Redesigning a minibinder for a Rummeliibacillus DUF2642 domain-containing protein

Target, a DUF2642 domain-containing protein from Rummeliibacillus: MKKLIQQSEKEFAKIEVSGGKFLRGPIIDFSTEIIVLFNGHDYLYIPVIHVKNFTFSNNDEDSVSKPTNPPGINSKSTETLTLKTILSRAQGMYVELYVTGKVPLQGYISNIMNDYIIFESPIYKTMYISLNHIKWLIPYISDQKPYGLTKEDFPIDQYSVELPQNLDNLVKKIKDELVIINLGEKSYQIGKLVDFSGNFVEILTTRSVPYYINIQHIQSLSIV

Starting binder, 81 residues: SFEERLEKVLEEQKKYSKDYLPVVLYDGKYYFVKKNEDGNFKTQRAKRSILSAQKGYKFVVLDEDGNFTVLSAKELKEKVK

Computed backbone of the complex, before any changes:
Amino acid sequence: MKKLIQQSEKEFAKIEVSGGKFLRGPIIDFSTEIIVLFNGHDYLYIPVIHVKNFTFSNNDEDSVSKPTNPPGINSKSTETLTLKTILSRAQGMYVELYVTGKVPLQGYISNIMNDYIIFESPIYKTMYISLNHIKWLIPYISDQKPYGLTKEDFPIDQYSVELPQNLDNLVKKIKDELVIINLGEKSYQIGKLVDFSGNFVEILTTRSVPYYINIQHIQSLSIV
Amino acid sequence: SFEERLEKVLEEQKKYSKDYLPVVLYDGKYYFVKKNEDGNFKTQRAKRSILSAQKGYKFVVLDEDGNFTVLSAKELKEKVK
């Protein structure tokens, strides 16, 4: 494992991430928690827990441009490279997050809690995203605006919002709210949150059928 | 000034318990307000989704005319569009 940086200096990594996604390019940095990969355009910060496997290639068809600029968020301090440090350094920047579904999310991180973040999406609005389900982060190092939209300006620095630090306690606070779980890609993922017991969140779907969703499989949550 | 309004709502909030959160209306938008131990102000846009998770709180709101109003989370959520 200590050879990963040396190996990647000569060859390009091919990394399979959970959800059947593949990423290619040189590995720029890593820790026990994070792999930093350059895909020819962006620096990707990939939690190791979501890396299923990887290999190296020197095939010309697999070559990826080397980076010409340093990463947008500095990772070479004495500070250990962890998901929370990366999220904290990216806070207030436009980012791409991959969590689930066919396409990544674009938006910005407004708050970092113990086991979730608050993420502001132009499409889904305020989202509560479980840390354990973030499969990669790409901070936008330019002032690119997702979809040409501006994020809301603050006249003063970000506030630490008065919300529970843990997702299970957040769920308890939003009883009777209409929620979208995991982007609502399945019909049982949209409904009224009616209870949370054990590890299961109970929602009532459009036909008032209860579904019980394991909280450990809630990747994202939006309140309507 | 905006900073003067932040000081004003923080001072008014001291008349209430910890379950009353200070909010300022500024340029048509509602902001939660806090002052860190270093003396710097922190604000964050009050959004409907956040307020939906704050049902147990009340809000001391400084409006643009300089008047204070105490609102429930539901009442403030209705004003936030």

All structures and binding outcomes here are computed predictions, not laboratory measurements.

1. Introducing Q44Y into the starting binder, our first incumbent, sharply lowers its predicted affinity. Q44, on the binder's third strand, hydrogen-bonds to target N111 and rests against target Y159. With tyrosine there, no reliable binding arrangement emerges. The rigid ring probably cannot put its hydroxyl where the slimmer amide meets N111.

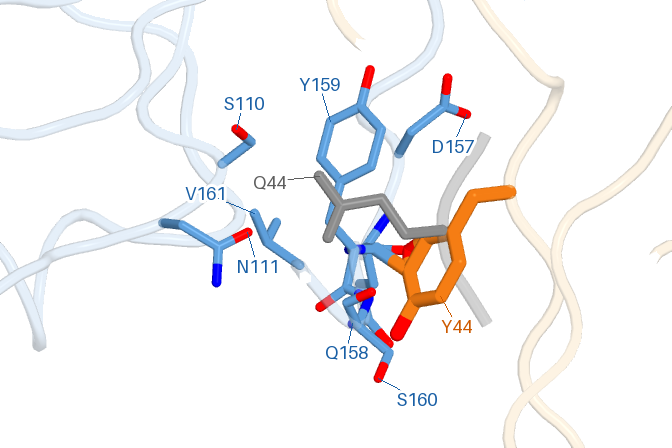
Q44Y near target N111 and Y159, with the old side chain gray, the new one orange and target residues blue. Throughout, dashed lines are the polar contacts of just the one model drawn; only those that persist from model to model count as bonds in the text.

2. S49F has a clear predicted consequence for complex formation: a large loss. S49, in the binder's second helix, lies against target T126 and hydrogen-bonds to target Y128 through both backbone and side chain. Phenylalanine removes the hydroxyl and adds bulk at close quarters, either of which could explain why the complex becomes uncertain.

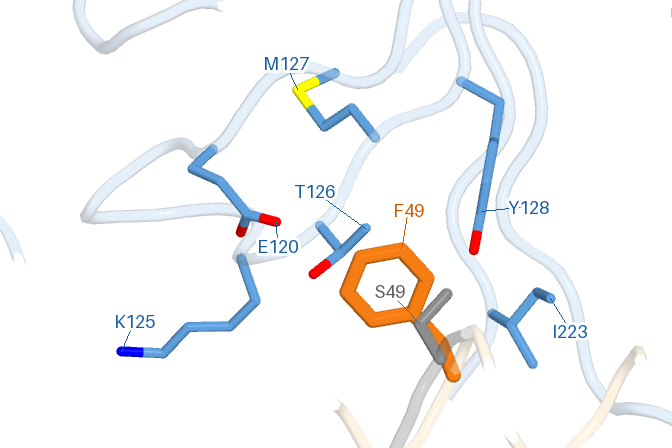
S49F laid onto the incumbent's pose, near target T126 and Y128.

3. With F2R+R45A+K47M+A53L, the binder is expected to bind far less avidly. In the incumbent, strand residue R45 forms a salt bridge with target E152, and loop residue K47 with target E120 and E152. Alanine and methionine cannot pair with these acids. Leucine also enlarges A53, which grazes the target around L163, while F2 has no lasting contact. The design finds no dependable placement, and the blame cannot be divided.

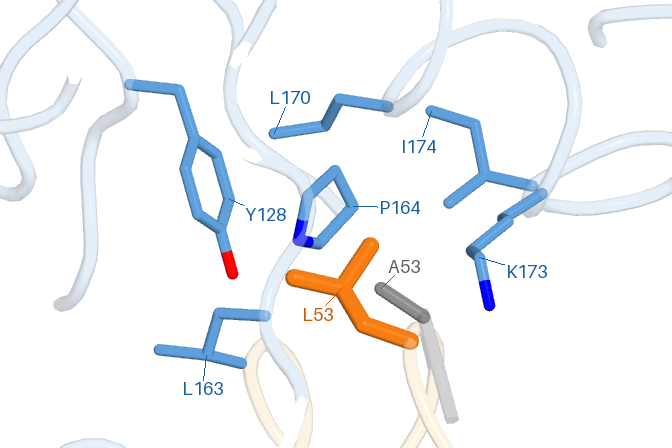
A53L among target L163, L170, K173 and I174.

4. The V33A variant is predicted to be a much weaker binder than the incumbent. V33, on the second strand, only brushes target Y159, so its contacts hardly explain the failure to dock convincingly. Valine favors strands more than alanine does, and it may support the binder's own fold.

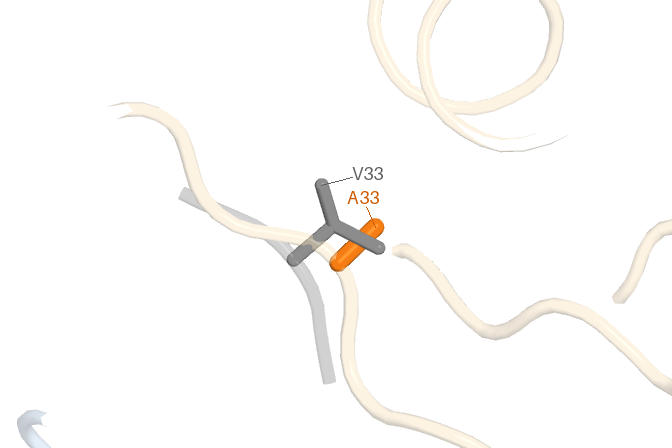
V33A, with no target residue close enough to be drawn.

5. The computed effect of Y26K+Q44E+S49Q+K55Y on binding is a large reduction. Binder Y26 makes no steady contact, but the other positions do. Q44E removes an amide donor beside target N111, and S49Q lengthens the side chain at target Y128. K55Y gives up a loop lysine that hydrogen-bonds to the backbone of target K175 and pairs with target E177. Any of these could leave the complex unresolved.

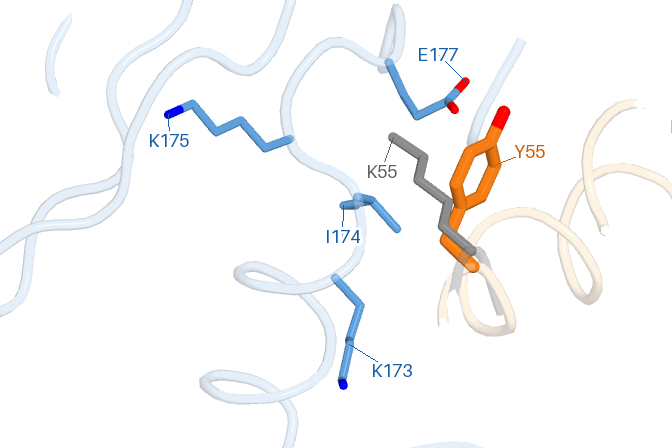
K55Y laid onto the incumbent's pose, near target K175 and E177.

6. Introducing F2V+K34I+F41E+T43K greatly lowers predicted affinity. Binder K34, on the second strand, leans on target Y159, and T43, on the third, skims target I156 and Y159. F2 and F41 have no persistent target contact. The replacements rearrange charge along the binder's strands and remove aromatics that may stabilize its fold. With no credible complex to inspect, the cause stays open.

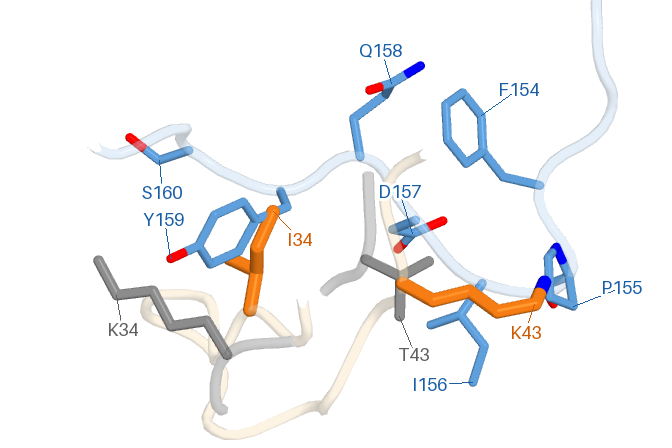
K34I and T43K laid onto the incumbent's pose, near target I156 and Y159.

7. For L21K+T43L+R45M+S52Y, the predicted result is a large loss of binding, with no trustworthy bound structure. Binder L21, on the first strand, sits against target E162, and T43 lies at the edge of the interface. R45M removes the charge that pairs with target E152, while S52Y puts a ring where a small helix residue fits against target E177 and I223. Lost charge and crowding are both plausible causes.

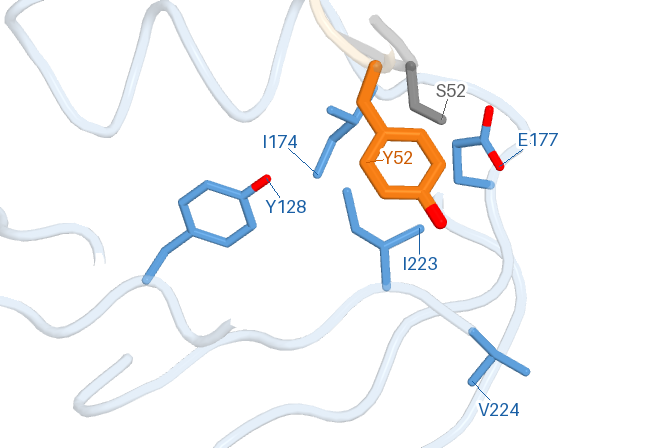
S52Y near target E177 and I223.

8. With A53I, the binder is expected to bind much less avidly. A53, in the second helix, lightly touches target L163, L170, K173 and I174. This largely hydrophobic patch looks like a pocket to fill, yet the isoleucine design has no well-defined placement, as with the earlier design containing A53L. There is probably little room beyond a methyl group.

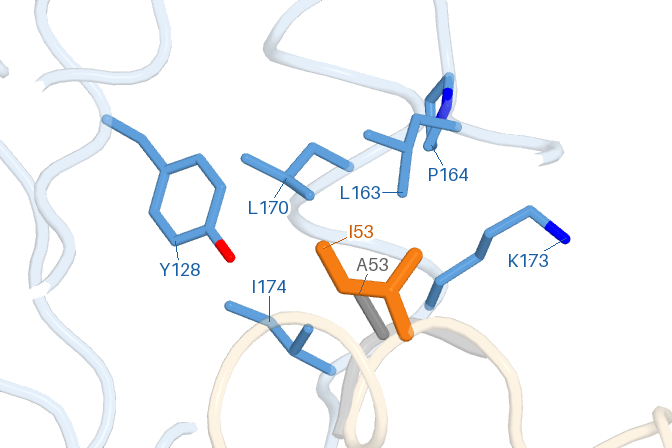
A53I among target L163, L170, K173 and I174.

9. The L21A+K34L+F41R+S49A variant is a far weaker binder than the incumbent in the prediction, and its position on the target is unclear. L21A shortens the side chain against target E162, K34L removes the charge beside target Y159, and F41R changes a residue without steady contact. S49A deletes the hydroxyl that bonds to target Y128. This hints that smallness alone is insufficient at binder position 49, though the accompanying replacements prevent a firm conclusion.

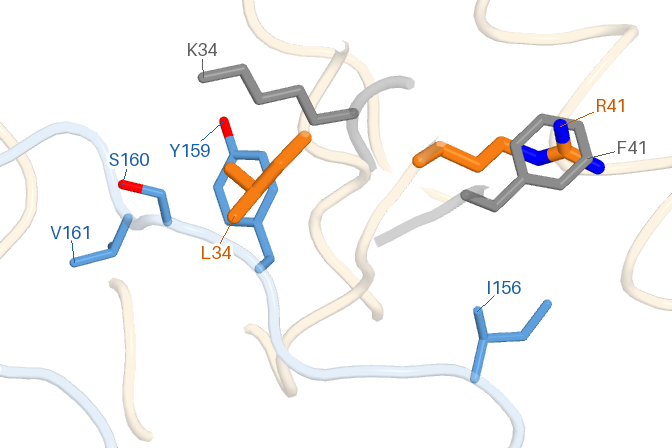
K34L and F41R laid onto the incumbent's pose, near target I156 and Y159.

10. The predicted effect of F32Y on binding is an improvement, and this design becomes the incumbent. F32, on the second strand, lies against target Y159 and V161. Tyrosine keeps the Y159 contact but loses V161, and binder K55 no longer nestles against target E177. The contacts do not explain the gain. Possibly the hydroxyl suits a partly exposed site while the ring preserves aromatic packing.

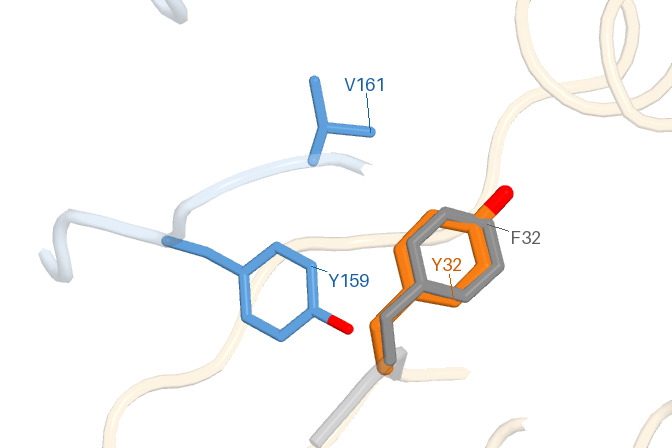
F32Y beside target Y159 and V161.

11. Introducing K47L into the new incumbent markedly lowers its predicted affinity. The loop lysine forms a salt bridge with target E120, whereas leucine only grazes target E120 and T126. Elsewhere, binder Y32, Q54 and K55 gain packing against target V161, L163 and E177 respectively, and binder K42 loses target Q158. The added packing does not compensate, which suggests that E120 needs a polar partner.

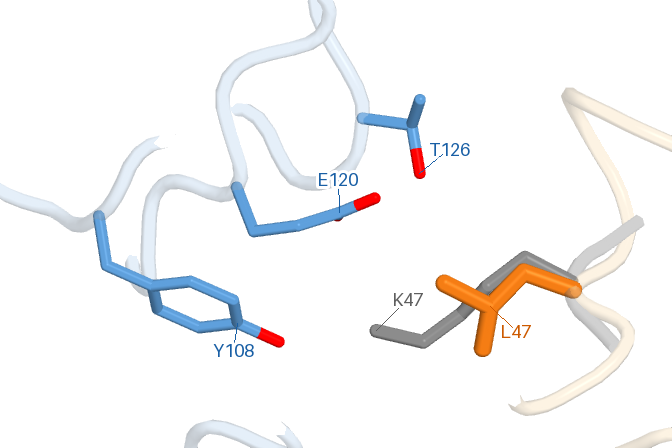
K47L near target E120 and T126.

12. V33L+K42S+S49N+Q54Y brings a large predicted loss in complex formation, and no convincing arrangement remains. K42S shortens a strand residue lying along target Q158 and Y159, and Q54Y replaces a loop residue that hydrogen-bonds to the backbone of target E162. V33L alters the valine near target Y159, and S49N enlarges the serine at target Y128. No single cause is isolated, but every design that changes S49 has fared badly.

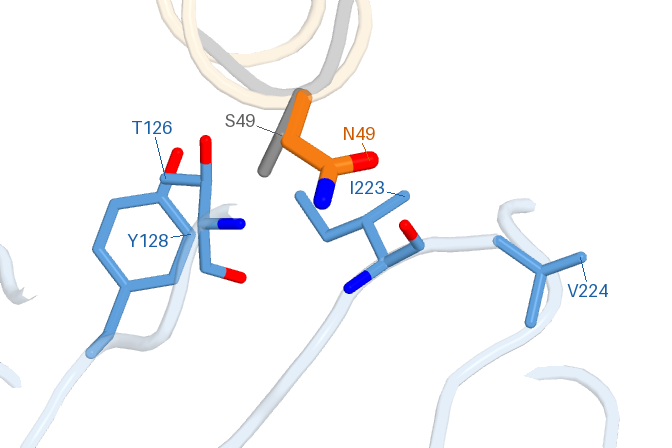
S49N laid onto the incumbent's pose, near target T126 and Y128.

13. With L6K+N40K+K42Q+K47N, the binder is expected to bind more avidly, so these replacements join F32Y in the incumbent. Binder position 6, in the first helix, stays clear of the target, while K40 now just reaches target D157. Q42 keeps the contact with target Y159, adds one with D157 and hydrogen-bonds to the backbone of Q158. N47 trades the salt bridge for hydrogen bonds to target E120 and T126. Set beside K47L, this suggests that position 47 needs polarity more than charge, although no replacement can be credited alone.

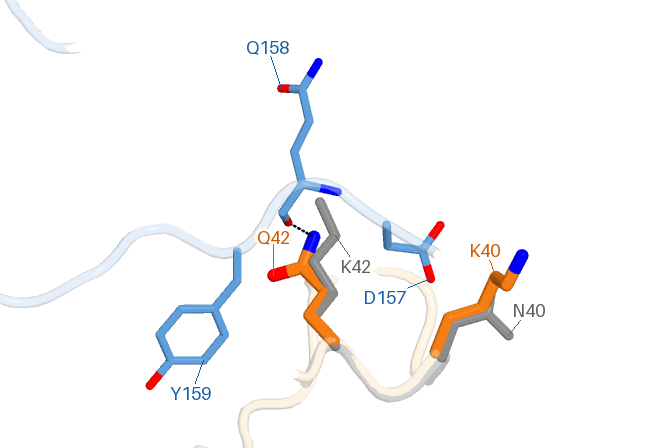
K42Q and N40K near target D157, Q158 and Y159.

14. The K34Y variant is predicted to bind far more weakly than the incumbent. There, binder K34 rests on target Y159, hydrogen-bonds to the backbone of target S160 and forms a salt bridge with target E162. With tyrosine, the complex loses definition. Lysine's flexible chain and charged tip appear to be needed together, consistent with the poor showing of the designs containing K34I and K34L.

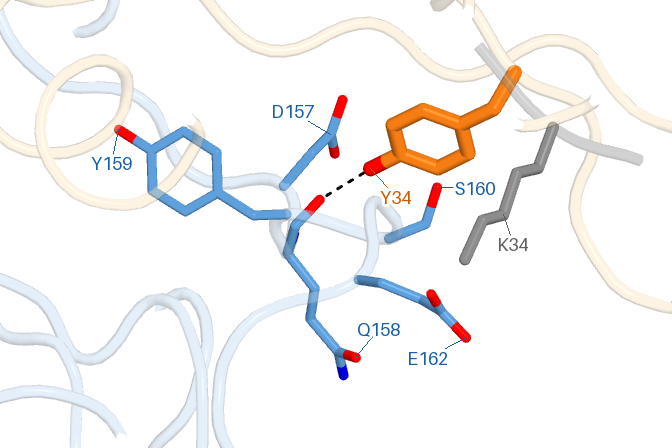
K34Y near target Y159, S160 and E162.

15. The computed effect of L21Y+F41L+Q42L+R45F on binding is a large reduction. Binder Y21 still lies against target E162, but L41 loses a faint contact with target D157. L42 keeps only target Y159, giving up D157 and the backbone hydrogen bond to Q158. F45 loses the arginine's salt bridges to target E152 and D153. Binder Y32 gains packing on target V161, and binder Y57 a hydrogen bond to the E162 backbone, but the polar losses probably outweigh these gains.

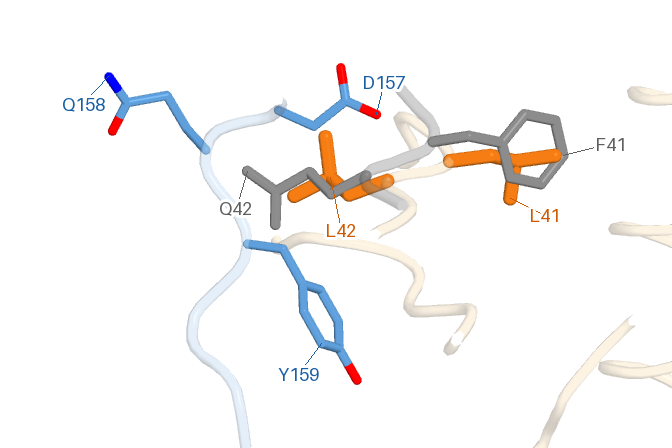
Q42L and F41L near target D157, Q158 and Y159.

The best design overall is design 13, which carries L6K+F32Y+N40K+K42Q+K47N and is predicted to bind far better than the starting binder, with a well-defined interface.

Final binder: SFEERKEKVLEEQKKYSKDYLPVVLYDGKYYYVKKNEDGKFQTQRANRSILSAQKGYKFVVLDEDGNFTVLSAKELKEKVK

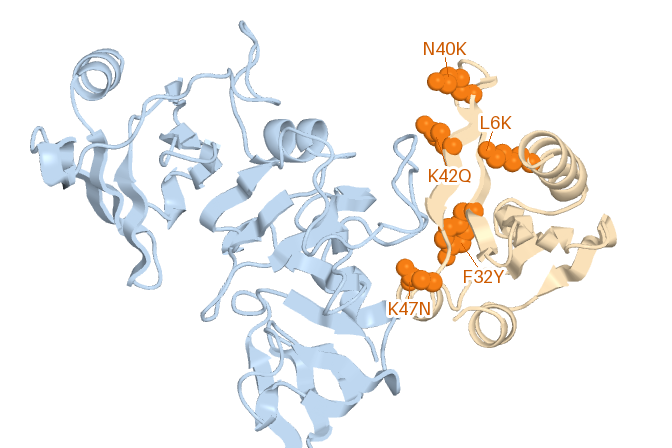
The final complex, with the target pale blue, the binder pale orange and the side chains that differ from the start as orange spheres.

The predictions favor a binder that surrounds target Y159 with side chains offering both packing and polar groups: tyrosine at 32, lysine at 34 and glutamine at 42 and 44. Of these, K34 also reaches target S160 and E162, Q42 the Q158 backbone, and Q44 target N111. Binder L21, Q54 and Y57 complete the contact around E162.

The target's acids appear to want charged or hydrogen-bonding partners: arginine at 45 for E152 and D153, a polar residue such as asparagine at 47 for E120, and lysines at 55 and 77 for E177. In the second helix, the favored residues are mostly small: serine at 49 against target T126 and Y128, serine at 52 against I223, and alanine at 53, with I50 supplying a backbone bond to Y128 and hydrophobic contact with L163.

The predictions argue against enlarging S49 or A53, trimming V33, putting rings at 34 or 44, and exchanging polar contacts for hydrophobic bulk. Those warnings have support from single replacements, while the preferences at 21, 42, 45, 52, 54 and 55 rest on combined changes and are less certain, and positions 50, 57 and 77 are untested.